# Reading an Interface Residue by Residue: A Helical Minibinder for a Bacterial NIPSNAP Domain Protein

The target is a NIPSNAP domain-containing protein from Bacteria, and the sequence shown may be only one domain of it. The binder is an 84-residue minibinder built almost entirely from helices. No binding was measured for this document: every structure and every effect described here is a computed prediction.

Target sequence: MRLHEVHAVGDEGCRTSLSGDMTMKWKILAIVGFTFGVLGTGWGLSAQQVESKVFELRIYKATAGKRAELSDRFRDHTAAMFEQAGMENVAYWTAATGPDVDDTFVYMLGYPSLEARDEMWRTLGQNEEFQRIIVAAEQDPSRKLAAEINARMLVPTSYSALK

Starting binder sequence: MLEELKEKAKNAPPEEILEIILEDIEDAEDVLEFLEFLFKAFGKEPDEEAVKVIVNLYLMYKTGFGNPDLIKKEMEEALKEAFE

The starting design is rich in glutamate and lysine, with leucines and other greasy residues between them. How it sits on the target is an open question, because the model does not settle on a placement it trusts. Until it does, side-chain contacts can't be read reliably. Each mutant below is compared with the parent sequence, meaning the best design so far.

## The middle of helix 4

The first mutant is N56D, in the middle of the binder's helix 4. The swap keeps the side chain's size but trades a neutral amide for a negative charge. N56 has no trustworthy contacts in the parent sequence. N56D in the binder is predicted to weaken binding to the target, so N56 stays. D56 has no reliable placement either, but the lost amide may be what costs the design.

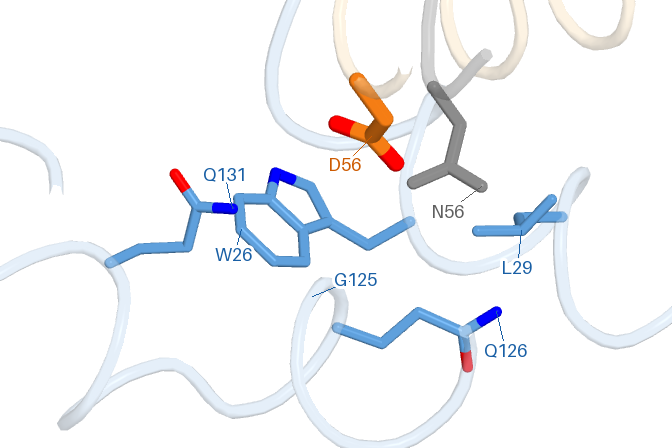
N56D in close-up, with the old side chain in gray, the new one in orange and target residues including G125, Q126 and Q131 in blue. In every panel, a dashed line is a polar contact in that particular model; a bond that most other predictions lack is treated as absent in the text.

Next comes L59F, about one helical turn further along. L59 is a mid-sized greasy residue, again without a dependable position against the target. The predicted effect of L59F on binding is detrimental, and the parent sequence is unchanged. The ring is bulkier and flatter than leucine, which may suit this spot less well, though the uncertain pose can't confirm it.

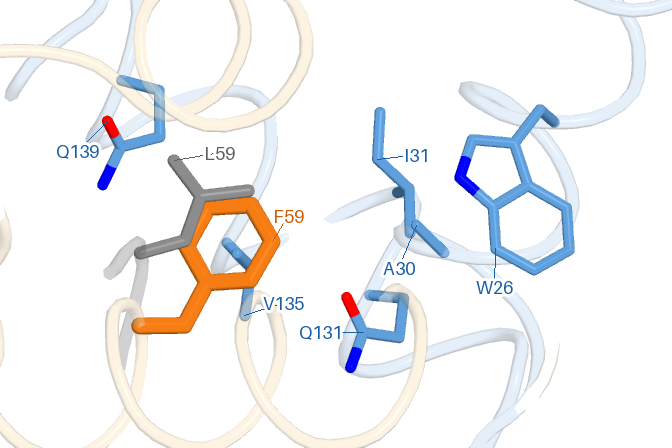
L59F in close-up, with target residues including W26, Q131, V135 and Q139.

The next mutant, E48Y + K52F, replaces two charged residues near the start of helix 4 with aromatic ones. Neither E48 nor K52 can be assigned a partner yet. For E48Y + K52F, binding to the target is predicted to be lower, and both changes are dropped. Two charges disappear at once, so the result can't be pinned on either position, and the new pose is too uncertain to explain it.

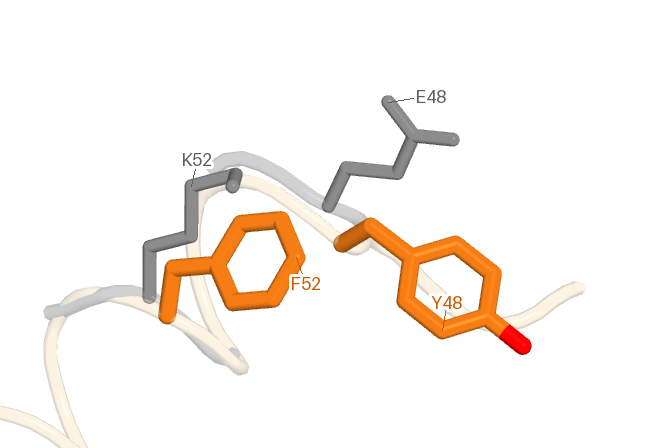
E48Y + K52F in close-up, with the old binder laid onto the new pose and no target residue close enough to be drawn.

L59W returns to position 59 with the largest side chain of all. The leucine it replaces still has no firm contacts. Predicted affinity for the target worsens, and leucine is kept. Like phenylalanine, tryptophan is larger than leucine and aromatic, so excess bulk is a reasonable guess for both.

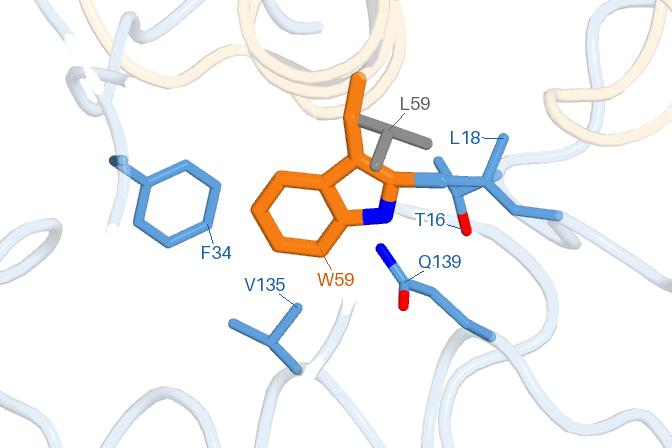
L59W in close-up, with the old binder laid onto the new pose and target residues including F34, V135 and Q139.

L32E + L59F pairs the phenylalanine with a new acid on helix 3. Neither leucine has a readable contact in the parent sequence. The double mutant is predicted to leave binding to the target about as it is, and it is not carried forward. L59F alone was predicted to do worse, so L32E may offset some of that cost, but no contacts show how.

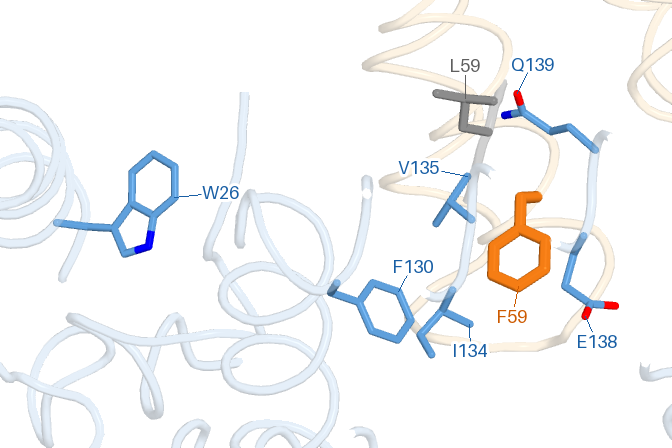
L59F from the L32E + L59F mutant in close-up, with target residues including F130, V135, E138 and Q139.

## The loop into helix 5

N67G + L70E moves to the loop after helix 4 and the opening of helix 5. It swaps a polar loop residue for glycine and a greasy leucine for an acid. Neither N67 nor L70 has a contact that can be trusted beforehand. The predicted effect of N67G + L70E on binding is favorable, and by a large margin, so both changes join the parent sequence.

Contacts can now be read. G67 only grazes the target's R117, while E70 rests against the target's D118. Two acids side by side should repel, so this contact doesn't explain the gain, and the two changes can't be credited separately.

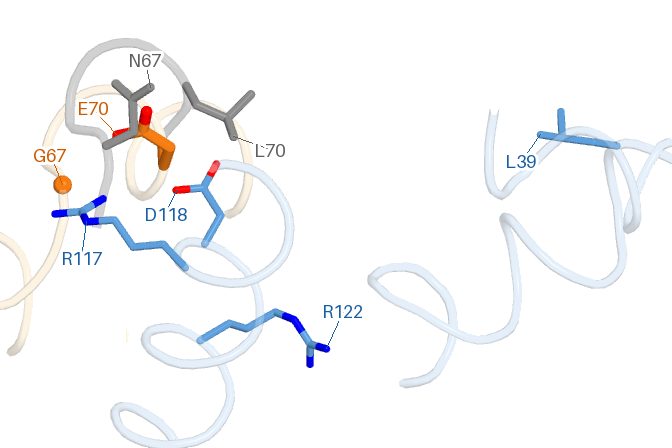
N67G + L70E in close-up, with target residues including R117, D118 and R122.

E74D shortens an acid one turn further along helix 5. E74 lies against the target's R122. For E74D, predicted binding to the target is higher, and D74 is carried forward. The aspartate keeps its contact with R122 and adds a salt bridge to it, while the binder shifts its pose. An acid facing an arginine is sound chemistry, and here the shorter one seems to fit better.

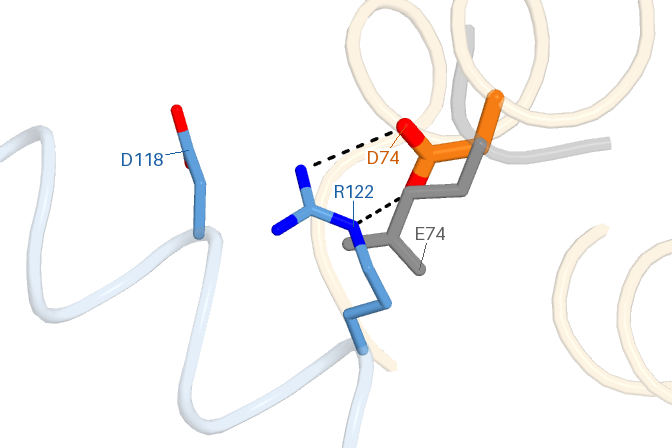
E74D in close-up, with target residues D118 and R122.

## Acids away from the center

E81L puts a greasy residue near the end of helix 5. E81 makes no lasting contact with the target. Predicted affinity worsens sharply, and the glutamate stays. L81 finds no lasting contact either, yet the pose moves. The contacts don't account for so large a drop.

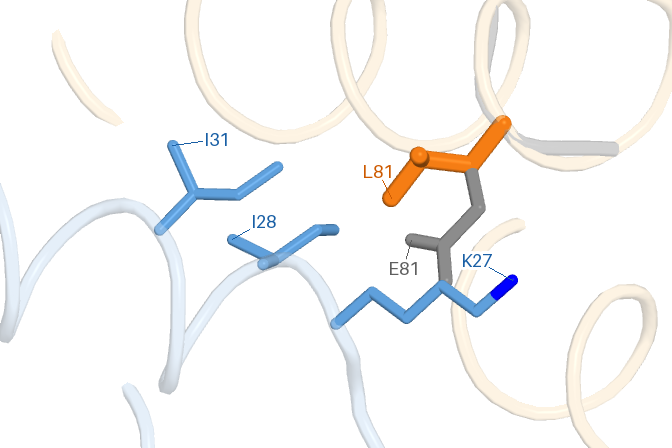
E81L in close-up, with the old binder laid onto the new pose and target residues K27, I28 and I31.

E49L makes a similar swap near the start of helix 4, where E49 touches the target's M24. E49L in the binder is predicted to weaken binding to the target greatly, so it is set aside. The model no longer places the binder with confidence, which leaves no contacts to explain the loss. Removing the charge is the obvious suspect, but only that.

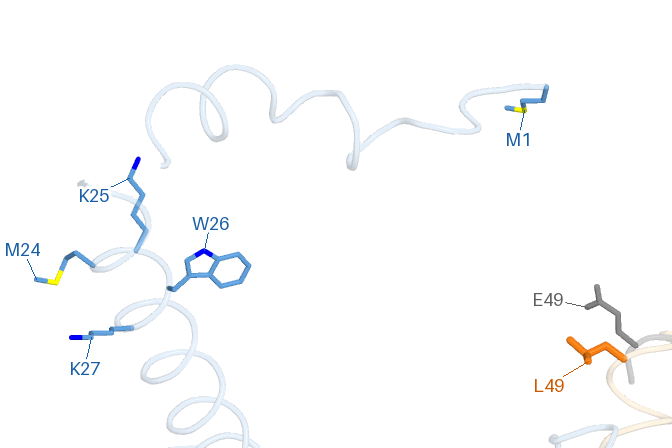
E49L in close-up, with target residues including M1, M24 and W26.

## Position 56 and its surroundings

N56R revisits the middle of helix 4, now with a readable pose. N56 hydrogen-bonds to the target's Q126, lies against Q126 and Q131, and makes a backbone hydrogen bond to Q131. The predicted effect of N56R on binding is detrimental, and asparagine remains.

R56 forms a salt bridge with the target's E128 and still touches Q131. But the pose shifts, and K52 loses its own salt bridge with E128, V53 its backbone hydrogen bond to Q126, and D74 its packing against R122. The new charge pair probably doesn't repay what is given up.

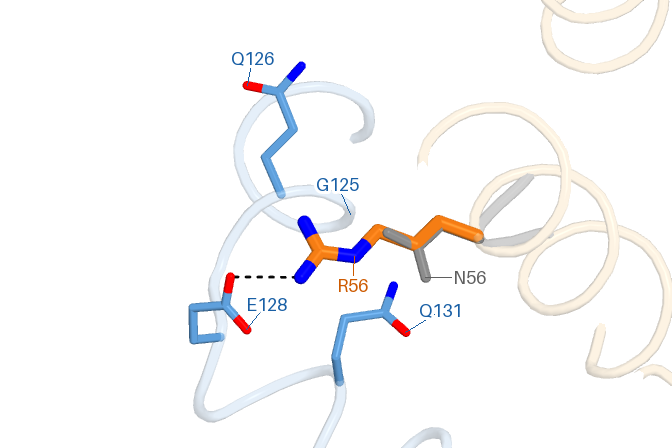
N56R in close-up, with the old binder laid onto the new pose and target residues including Q126, E128 and Q131.

L32E + E81L combines two changes seen before in other company. Neither L32 nor E81 holds a lasting contact in the parent sequence. For the pair, binding to the target is predicted to be lower, and neither change is kept.

E32 still touches nothing for long, while L81 now rests on the target's K27 and I31. N56 gains a hydrogen bond to the backbone of G125, but K52 loses its salt bridge with E128 and V53 its contacts with Q126. The greasy contact at L81 may not make up for those polar losses.

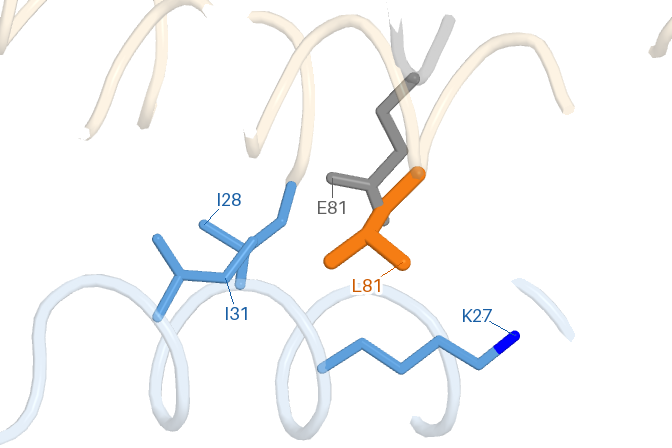
E81L from the L32E + E81L mutant in close-up, with target residues K27, I28 and I31.

N56T tries a smaller polar residue where N56 bonds to Q126 and Q131. Predicted affinity for the target worsens by a large margin, and the parent sequence stands. The confident pose is gone. Threonine has a hydroxyl but no amide, a lack it shares with aspartate and arginine, so the amide may be what matters here.

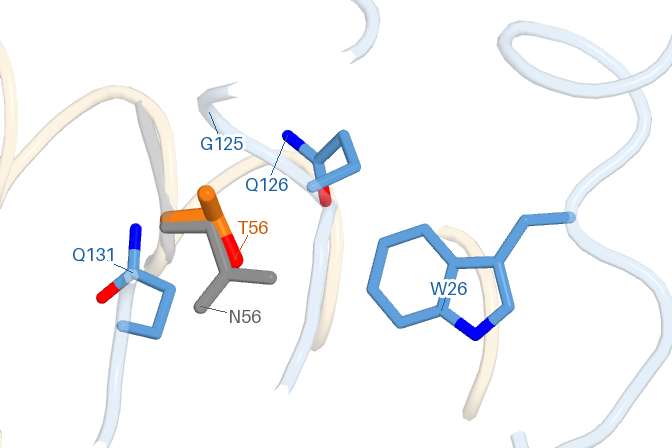
N56T in close-up, with the variant laid onto the earlier design's pose and target residues including G125, Q126 and Q131.

## The greasy pocket and helix 4's ends

F65M changes the loop after helix 4. F65 sits among the target's F130, I134, V135, E138 and I149. F65M is predicted to leave binding to the target about the same, so phenylalanine stays. M65 keeps only F130 and I134. N56 gains hydrogen bonds to Q131 and to the backbone of G125, while K52 and V53 lose their contacts with E128 and Q126. Methionine is also greasy, which may be why the swap is tolerated.

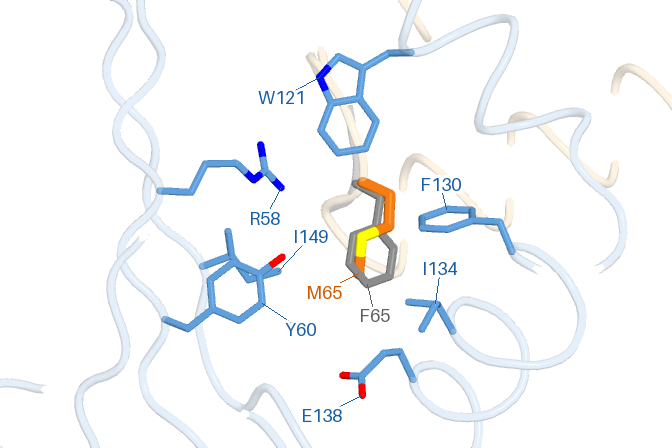
F65M in close-up, with target residues including W121, F130, I134 and I149.

E48A trims a glutamate near the start of helix 4 that has no lasting contact. The predicted effect of E48A on binding is neutral, and the parent sequence is retained. A48 has no lasting contact either, which fits the result.

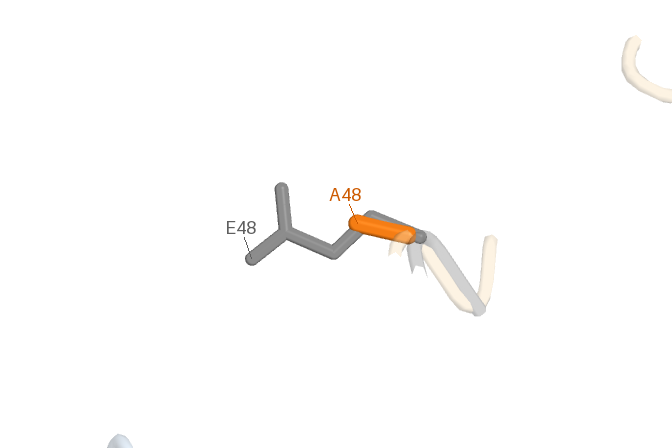
E48A in close-up, with the old binder laid onto the new pose and no target residue close enough to be drawn.

T63S removes a single methyl group at the end of helix 4, where T63 lies against the target's E138 and Q139. For T63S, binding to the target is predicted to be higher, and S63 enters the parent sequence. The pose shifts and S63 hydrogen-bonds to Q139. The smaller side chain may let the hydroxyl meet this polar partner more easily.

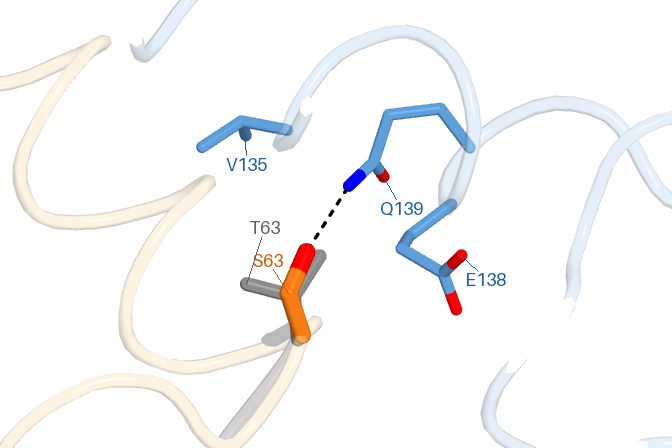
T63S in close-up, with target residues V135, E138 and Q139.

V53I adds one carbon to a side chain that touches Q126, beside a backbone hydrogen bond to the same residue. Predicted affinity is maintained, so valine stays. I53 keeps both contacts, as might be expected from so small a change.

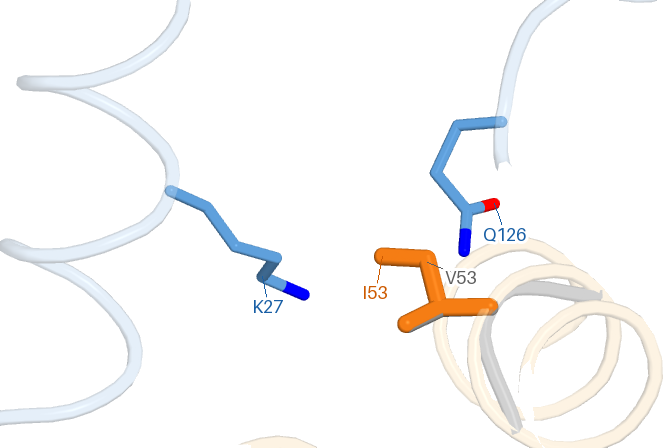
V53I in close-up, with the old binder laid onto the new pose and target residues K27 and Q126.

## The whole interface, and what it asks for

The best design carries N67G, L70E, E74D and T63S, and is predicted to bind far better than the start, with a confident pose.

Final binder sequence: MLEELKEKAKNAPPEEILEIILEDIEDAEDVLEFLEFLFKAFGKEPDEEAVKVIVNLYLMYKSGFGGPDEIKKDMEEALKEAFE

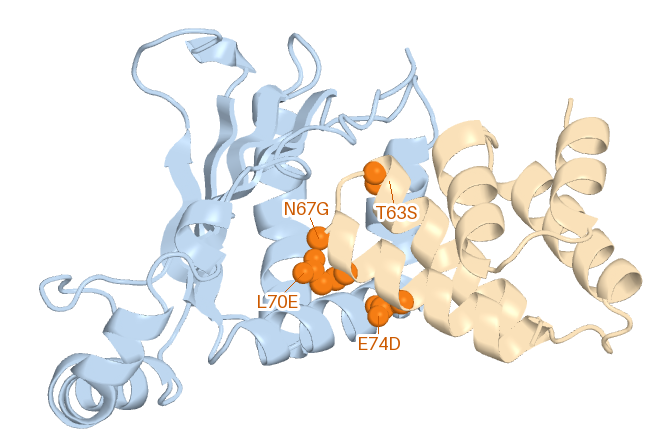
The whole final complex, with the target in pale blue, the binder in pale orange and the side chains that differ from the start as orange spheres.

The predictions favor a binder that meets this target with helix 4, the loop after it and the start of helix 5.

Position 56 wants asparagine, whose contacts with Q126 and Q131 were not matched by an acid, a base or a small hydroxyl residue. Nearby, K52 pairs with E128, so a positive charge makes sense there, though its removal was tried only together with E48Y. Position 53 accepts valine or isoleucine.

The greasy contacts come from M60, against W121, G125 and F130, and from F65, in the pocket around F130 and I134. Methionine is tolerated at 65. L59 touches Q139, and larger aromatic residues look unhelpful there. At 63, a small hydroxyl residue suits Q139.

Helix 5 should offer acids to the target's arginines: D74 to R122, and E70 to R117, despite D118 close by. Because L70E came with N67G, its own share of the gain is unknown.

The main thing to avoid is swapping outlying acids for leucine. This was predicted to be costly at 49 and 81, even though contacts don't explain why. E48 seems freer, since alanine there changed little.